# Designing a minibinder against a Prevotellaceae BadF/BadG/BcrA/BcrD ATPase family protein

Target sequence: MILIADSGSTKTDWCLCHADGSVTCVVTQGINPFHQDETRISAILAEELIPQLRHTDVRQVFFYGSGCRDEQCTRMHDLLYRAFPHAAEIVVDSDLMGAARALCGHKAGMACILGTGANSCLYDGDAITQNTPPMGYILGDEGSGAVLGKLLVSAIVKGHLSETVKADFYVSTGLTPADIVRKVYREPMPNRFLASLSPFVHRHLADRDIRKLVAENFRSFFRLNLEHYRRKDLCVHAVGSIAYYYREVLEAVALEEGYRMGKIEKSPMERLVAFHREAGER

Starting binder: GRKYIYFESFDADGYRAEAEIYRFPNDSDDPDLFNYKAYVSFYDSDGNEFESREFAGSNMTEDEFLDFYLDVIVDKLFDYIMYVRDVE

Predicted structure:
Amino acid sequence: MILIADSGSTKTDWCLCHADGSVTCVVTQGINPFHQDETRISAILAEELIPQLRHTDVRQVFFYGSGCRDEQCTRMHDLLYRAFPHAAEIVVDSDLMGAARALCGHKAGMACILGTGANSCLYDGDAITQNTPPMGYILGDEGSGAVLGKLLVSAIVKGHLSETVKADFYVSTGLTPADIVRKVYREPMPNRFLASLSPFVHRHLADRDIRKLVAENFRSFFRLNLEHYRRKDLCVHAVGSIAYYYREVLEAVALEEGYRMGKIEKSPMERLVAFHREAGER
Amino acid sequence: GRKYIYFESFDADGYRAEAEIYRFPNDSDDPDLFNYKAYVSFYDSDGNEFESREFAGSNMTEDEFLDFYLDVIVDKLFDYIMYVRDVE
Repeated sequence: MILIADSGSTKTDWCLCHADGSVTCVVTQGINPFHQDETRISAILAEELIPQLRHTDVRQVFFYGSGCRDEQCTRMHDLLYRAFPHAAEIVVDSDLMGAARALCGHKAGMACILGTGANSCLYDGDAITQNTPPMGYILGDEGSGAVLGKLLVSAIVKGHLSETVKADFYVSTGLTPADIVRKVYREPMPNRFLASLSPFVHRHLADRDIRKLVAENFRSFFRLNLEHYRRKDLCVHAVGSIAYYYREVLEAVALEEGYRMGKIEKSPMERLVAFHREAGER
Repeated sequence: GRKYIYFESFDADGYRAEAEIYRFPNDSDDPDLFNYKAYVSFYDSDGNEFESREFAGSNMTEDEFLDFYLDVIVDKLFDYIMYVRDVE
């Protein structure tokens, strides 16, 4: 059986691929080897993951997580080996490599993650050759849900949206400007809060000024992150909730900026399952 | 006995998630780490429950568990809202 993981900062999605083609998918807390010691990661695997797996005959493990490069890949590999000592193969790689493999397979392209945060790479069909640093929602993360939420709040507070949209925001969220400041500066995970405003933005997508915010967010993503790769000849592929649910605007902006969009998926997992099954069949 | 309980609610575009969150001591002597269980109900804009879920986390700070919970909740609500819009 093949076990595939897509680990973000706050959750890890796991898929166990059975020989008959069926898939069992489960969720655990996020695994972050920069902030969690071996005892803590081992506890997540033993107490959250393994009880949800009905069968322990895991032969291959493919773990795609943030910060999994160099020494941290080795640490994570060893922890996975202890949890699955009969696995014949354990591979640890970055979440961005997971996106590249899911979207591009063995073909060259650009792979992007557009969810709460943003990231991108130039991929040659085997390896990531370039990666513009995203820098988080304060300094970068253009194209992300967090930056979209930041743009929305700014536009509402500074009077750049209609009274109808502004009133609906305050009524539907129940937030005051003071609540927003508190959630961003005094509560944990301000990026999650800002990204959570995306359903509101989507509901108002027919509003011209709202659509302009979404377009501006994506345009800055192309101009500040993808232009550095100098490969407009390659397809741009994307995964993540922002890419998926705003894909009509994303495609329009890509065309305006001279790019051709390829695959746009909500999650890389289905294509990762296919990718690793194809490799295992050989 | 019964351990600490949070009641949390989260709105996204008129849709709501409501959670009862239980916190348990664990075997660790670290005062910031606990085990958690959350029972979450999801409601549409008319107040009808469309789903319920259980979440668990072990050896987490409160901030770590709430961030995990919020990430899962945001994704679920967004998916459902988009499903409803596609049907309409």

All structures and binding effects here are computed estimates, and none has been tested experimentally.

## The binder's helix and adjacent strand

Step 1: F68V with D75L yields a binder predicted to grip the target less firmly than the starting design. In the binder's helix, Phe68 lies against target Lys11, Val27 and Gln29, while Asp75 forms a salt bridge with target Lys266. Valine offers less surface and leucine has no charge, so either could be responsible. The variant has no reliably modeled position on the target.

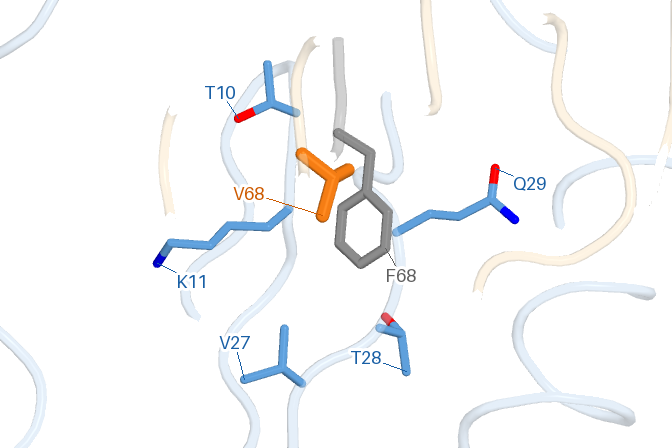
F68V near target Lys11, Val27 and Gln29, with the old side chain gray, the new one orange and target residues blue. Only one of the repeated predictions is pictured each time, with dashes for its possible hydrogen bonds; the text follows the consensus of the predictions, so the two can differ.

Step 2: Introducing F68Q and I81L is predicted to impair binding. Glutamine replaces the aromatic ring with a flexible polar group, and leucine reshapes the helix side chain that rests on target Pro199. Again the placement is too uncertain to read new contacts.

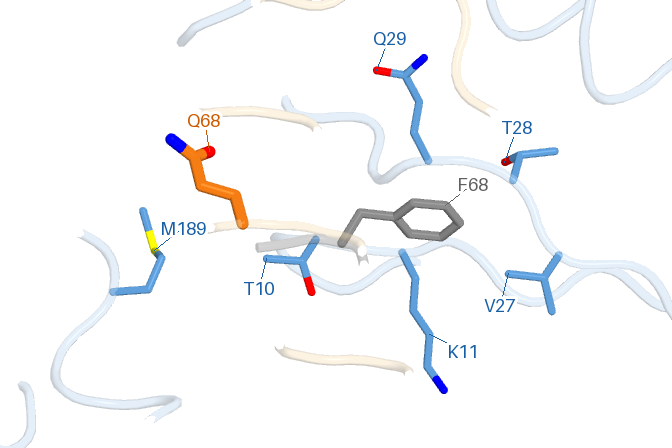
F68Q laid onto the earlier design's pose, near target Lys11, Val27, Gln29 and Met189.

Step 3: Variant M60F/E64L comes out with a predicted loss in affinity. Binder Met60, on the fourth strand, touches target Gln29, and helix residue Glu64 pairs with target Arg40. A rigid ring may fit poorly, and leucine cannot make that salt bridge, but no dependable pose is available to check either idea. The starting design stays.

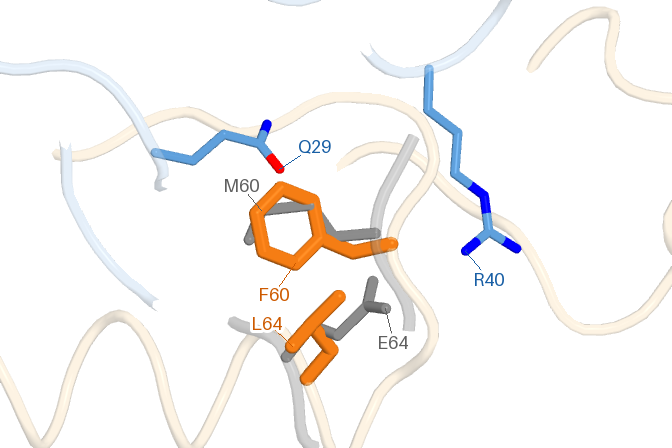
M60F and E64L with target Gln29 and Arg40.

## The loop at position 13 and the fourth strand

Step 4: D13E with D86E gives a binder expected to hold the target far more firmly. Like the aspartate before it, loop residue Glu13 contacts target Pro199 and pairs with Arg203. At the helix end, Glu86 reaches target Arg247, where Asp86 had no lasting partner.

Glutamate's extra methylene may let these charges meet more comfortably, though the two changes cannot be separated. Elsewhere, binder Met82 gains contact with target Pro199, while binder Asp67 and Asp75 lose salt bridges. Both changes are carried forward.

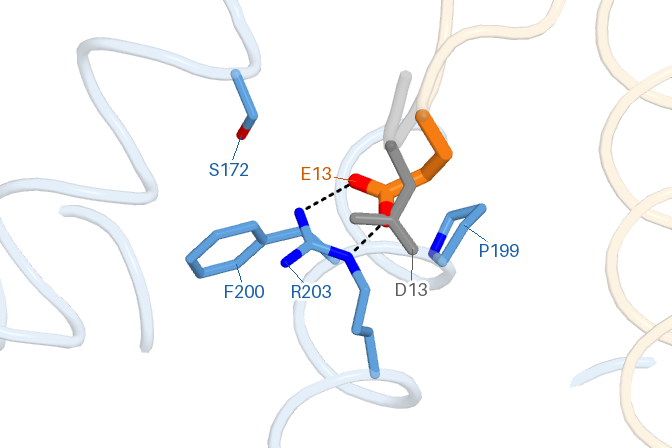
D13E beside target Pro199, Phe200 and Arg203.

Step 5: Together, D27G, A56L and N59L improve predicted binding over the best design so far. On the binder's fourth strand, Leu56 settles against target Glu48, which alanine only grazed. Leu59 replaces a loosely engaged asparagine, nestles against target Thr39, Arg40 and Ala43, and makes a backbone hydrogen bond to Arg40.

Even charged residues have carbon-rich stems that leucine can cover, which may explain the gain. Binder loop position 27 has no stable target contact before or after. All three changes stay.

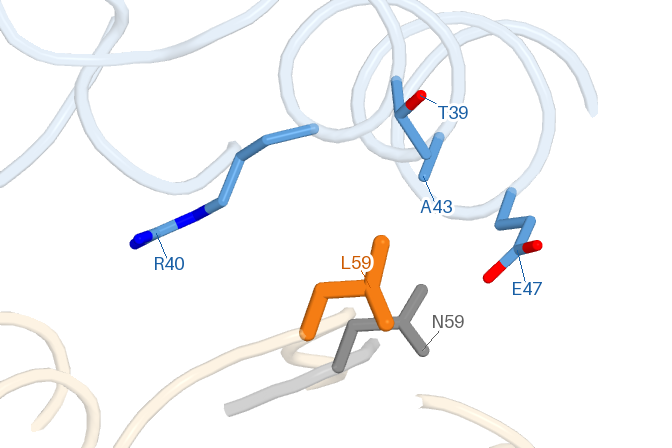
N59L among target Thr39, Arg40, Ala43 and Glu47.

Step 6: For E13L/M82Q, the prediction is a large drop in affinity. Binder Leu13 gives up the salt bridge to target Arg203 and the contacts with Pro199 and Phe200. In the helix, Gln82 hydrogen-bonds to target His202 but loses methionine's contacts with Pro199 and Tyr245. The new polar bond apparently cannot repay the lost charge pairing and nonpolar coverage.

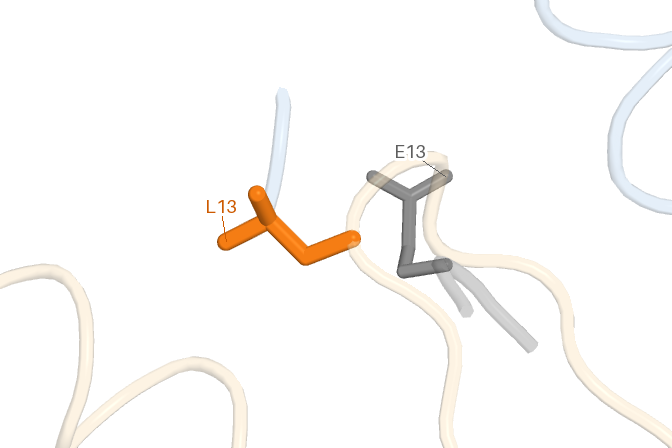
E13L with the old binder laid onto the new pose, and no target residue close enough to draw.

Step 7: S58R plus E64W produces a binder predicted to hold on much more weakly. Binder Arg58 keeps the backbone hydrogen bonds to target Gln29 and Glu48 and forms a salt bridge with Glu47, but leaves Ala43. Binder Trp64 leans on target Gln36 and Arg40 at the cost of the Arg40 salt bridge. Binder Leu59 also loses its hold on target Thr39 and Arg40, suggesting that the added bulk disturbs the strand.

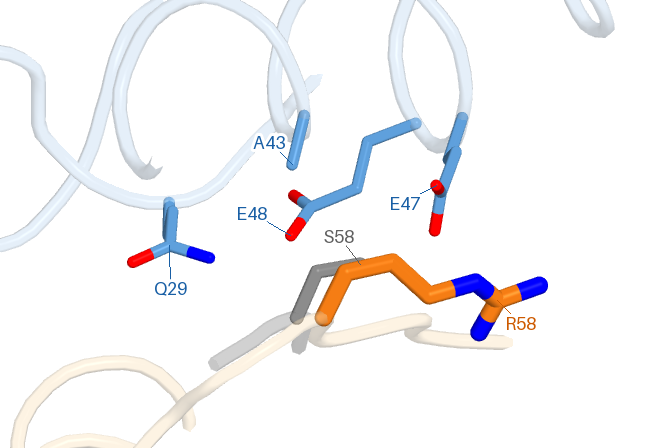
S58R with target Gln29, Ala43, Glu47 and Glu48.

Step 8: Placing S58N and L59M in the binder weakens modeled binding. The backbone hydrogen bonds survive, but Asn58 lacks serine's hydrogen bond to target Glu47 and its contact with Ala43. Met59 retains target Ala43 but no longer lies against Thr39 and Arg40. Both side chains seem to fit this surface less closely.

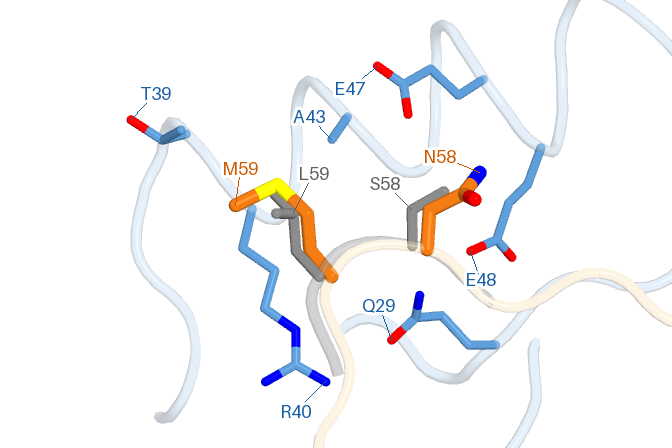
S58N and L59M near target Gln29, Arg40, Ala43, Glu47 and Glu48.

Step 9: Variant E13M/D79E shows a computed loss in affinity. Binder Met13 still covers target Pro199 and Phe200 but cannot pair with Arg203. In the helix, Glu79 forms a salt bridge with target Lys266 but drops aspartate's hydrogen bond to Tyr245. Binder Arg85 also loses its bond to target His202. As in step 6, the charge at position 13 looks useful, although neither step isolates it. The step 5 design remains the best so far.

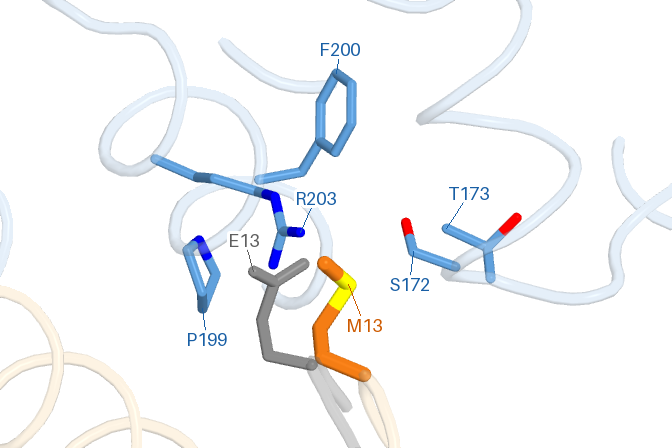
E13M beside target Pro199, Phe200 and Arg203.

## The strand edge and the first half of the helix

Step 10: S58I with D71A yields a binder expected to grip more firmly than the best design so far. Binder Ile58 preserves the backbone bonds and fits against target Ala43, Glu47 and Glu48. Its branched shape suits a strand and probably covers these residues better than serine.

Binder Ala71 gives up aspartate's hydrogen bond to target Thr10 and salt bridge with Arg192. Alanine favors helices and avoids the cost of stripping water from a charge, so it may help, or Ile58 may simply outweigh the loss. Both are kept.

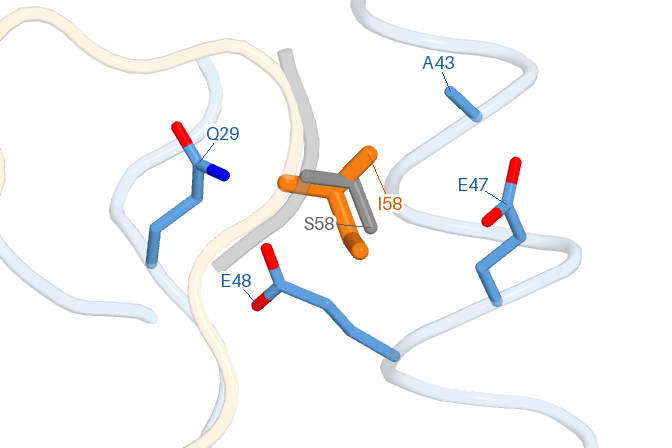
S58I against target Gln29, Ala43, Glu47 and Glu48.

Step 11: Adding L56T and F68H impairs predicted binding. The shorter Thr56 scarcely reaches target Glu48. Binder His68 keeps target Lys11 and Gln29 and gains a hydrogen bond to the Thr10 backbone, but loses Val27 and Thr28. Both changes trade away nonpolar surface, a plausible source of the decline.

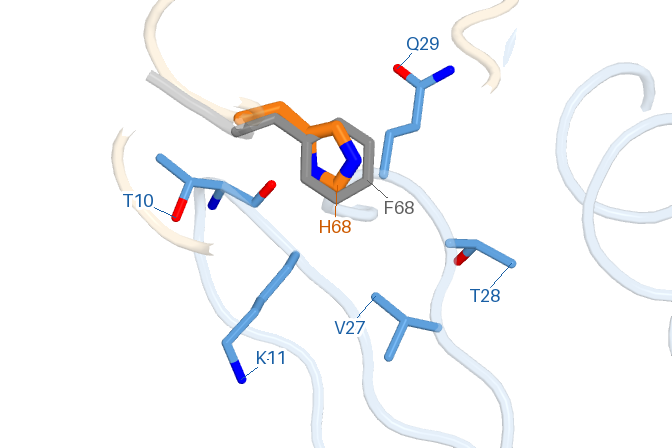
F68H among target Thr10, Lys11, Val27, Thr28 and Gln29.

Step 12: Variant D63E/L66M has essentially unchanged predicted affinity. Early in the binder's helix, the longer Glu63 makes fuller contact with target Pro188, while Met66 loses leucine's faint contact with target Met189. These effects may be small or may cancel. Neither change is adopted.

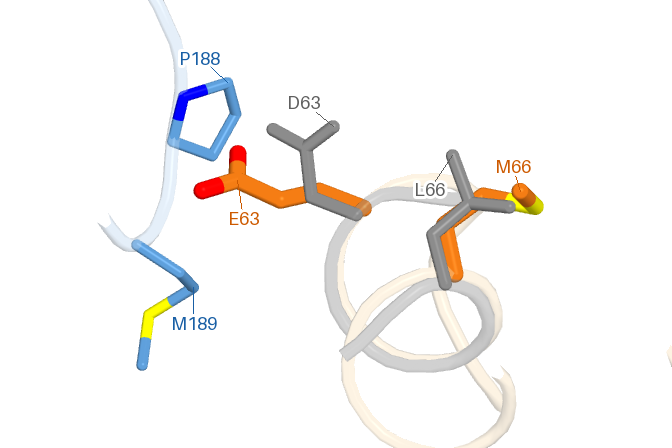
D63E and L66M beside target Pro188 and Met189.

Step 13: L56V with I58K makes a binder modeled to grip less firmly. Binder Val56, like threonine, falls short of target Glu48. Binder Lys58 forms a salt bridge with target Glu47 but loses Ala43, much as arginine did. An exposed charge pair may be worth less here than a close nonpolar fit, although the shortened position 56 could also explain the result.

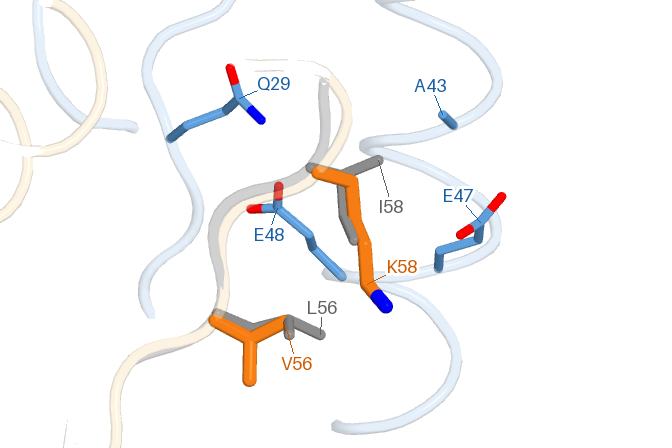
I58K and L56V near target Gln29, Ala43, Glu47 and Glu48.

Step 14: When introduced together, F68M and A71P sharply reduce predicted binding, and no trustworthy pose emerges. Methionine removes the binder's ring from target Lys11, Val27, Thr28 and Gln29. Proline, in the lightly touching position 71, cannot donate the backbone hydrogen bond a helix needs and may distort it. The step 10 design stands.

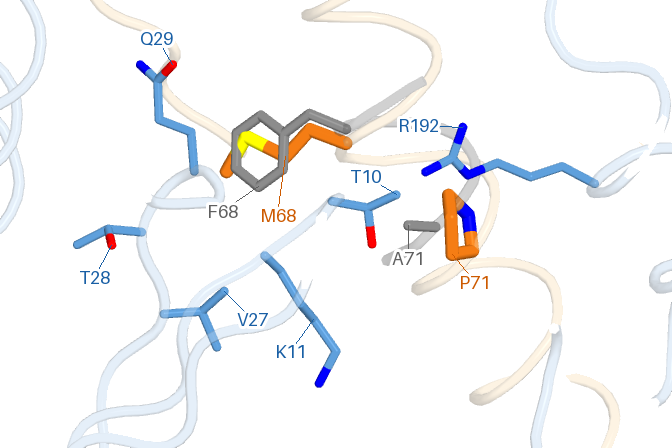
F68M and A71P near target Thr10, Lys11, Val27, Gln29 and Arg192.

## Around target Met189, Ser196 and Arg40

Step 15: Variant N26S/L66K brings a predicted gain in affinity. Binder Lys66 lies along target Met189, which leucine only brushed. Lysine's long carbon chain can plausibly cover methionine while leaving its charge in water. Binder loop position 26 has no persistent target contact in either form, so any contribution from it is probably indirect. Both changes go forward.

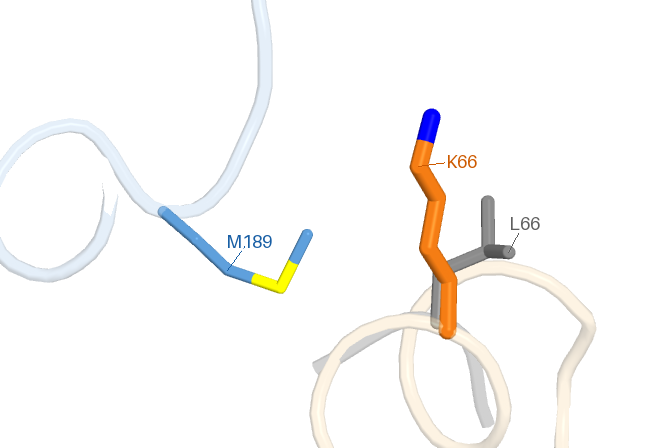
L66K next to target Met189.

Step 16: F10N with L70V leaves a binder expected to grip far less firmly. On the binder's first strand, Phe10 rests on target Ser196, whereas the smaller, polar Asn10 only skims Ser196 and Phe193. Helix residue Val70 improves contact with target Met189, but binder Glu13, Leu56 and Asp63 lose contacts with target Phe200, Glu48 and Pro188, respectively. Such scattered losses suggest that the binder sits differently.

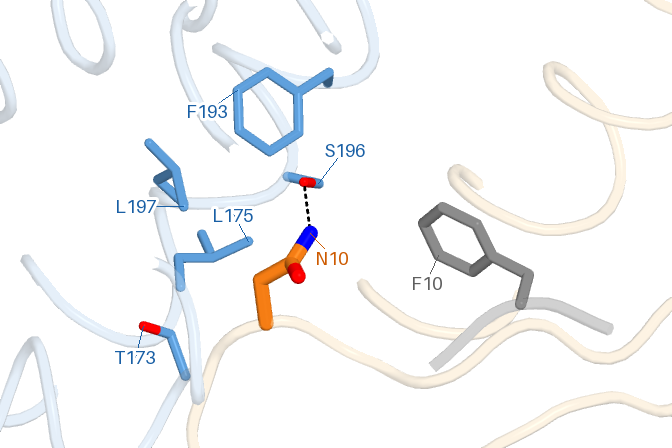
F10N with the old binder laid onto the new pose, near target Phe193, Ser196 and Leu197.

Step 17: Introducing L59F and R85K strongly impairs computed binding. Binder Phe59 touches target Ala43 but loses leucine's contact and backbone bond with Arg40. At the helix end, Lys85 loses arginine's hydrogen bonds to target His202 and the Pro199 backbone. Arginine's broad, multi-donor tip probably suits that spot despite the like charge of target Arg203 nearby. Neither change is kept.

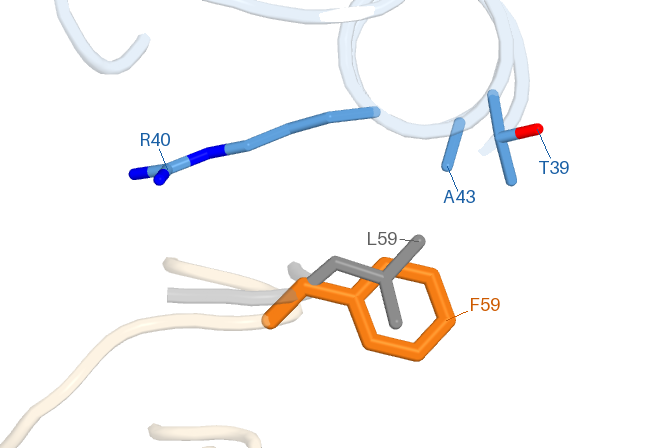
L59F near target Thr39, Arg40 and Ala43.

## What this target wants from a binder

The best design overall comes from step 15 and is predicted to bind far better than the start, with a confidently modeled interface. It carries D13E, N26S, D27G, A56L, S58I, N59L, L66K, D71A and D86E.

Final binder: GRKYIYFESFDAEGYRAEAEIYRFPSGSDDPDLFNYKAYVSFYDSDGNEFESREFLGILMTEDEFKDFYLAVIVDKLFDYIMYVREVE

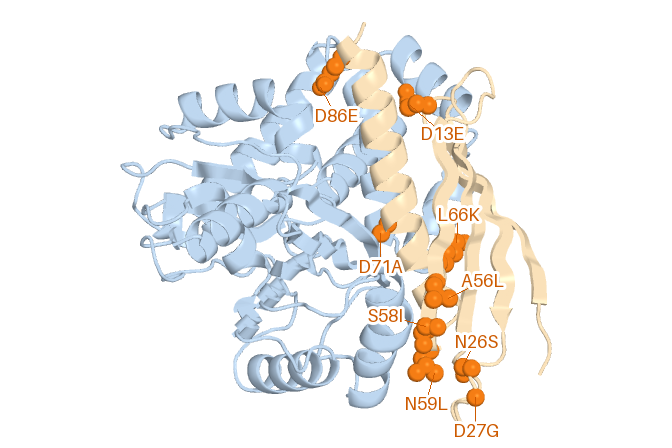
The final complex, with the target pale blue, the binder pale orange and side chains that differ from the start as orange spheres.

Every step combines changes, so preferences at single positions are inferences. On the binder's fourth strand, the predictions favor Leu56, Ile58 and Leu59, covering target Glu48, Glu47 and Arg40 while preserving backbone hydrogen bonds. Variants with shorter residues at 56, positive charges at 58, or methionine or phenylalanine at 59 all fare worse.

Along the binder's helix, they favor Phe68 over target Lys11 and Val27 through Gln29, Glu64 opposite Arg40, and Lys66 beside Met189. Alanine is acceptable at 71, while proline is best avoided.

Around target Ser196 to Arg203 and Tyr245, the predictions favor binder Phe10 and Met82 for nonpolar coverage, Glu13 for charge pairing, and Asp79 and Arg85 for hydrogen bonds. Binder Phe78 also sits here but is never varied, and Glu86's salt bridge is absent from the final model. Above all, the models argue against giving up a close nonpolar fit just to add a hydrogen bond or salt bridge.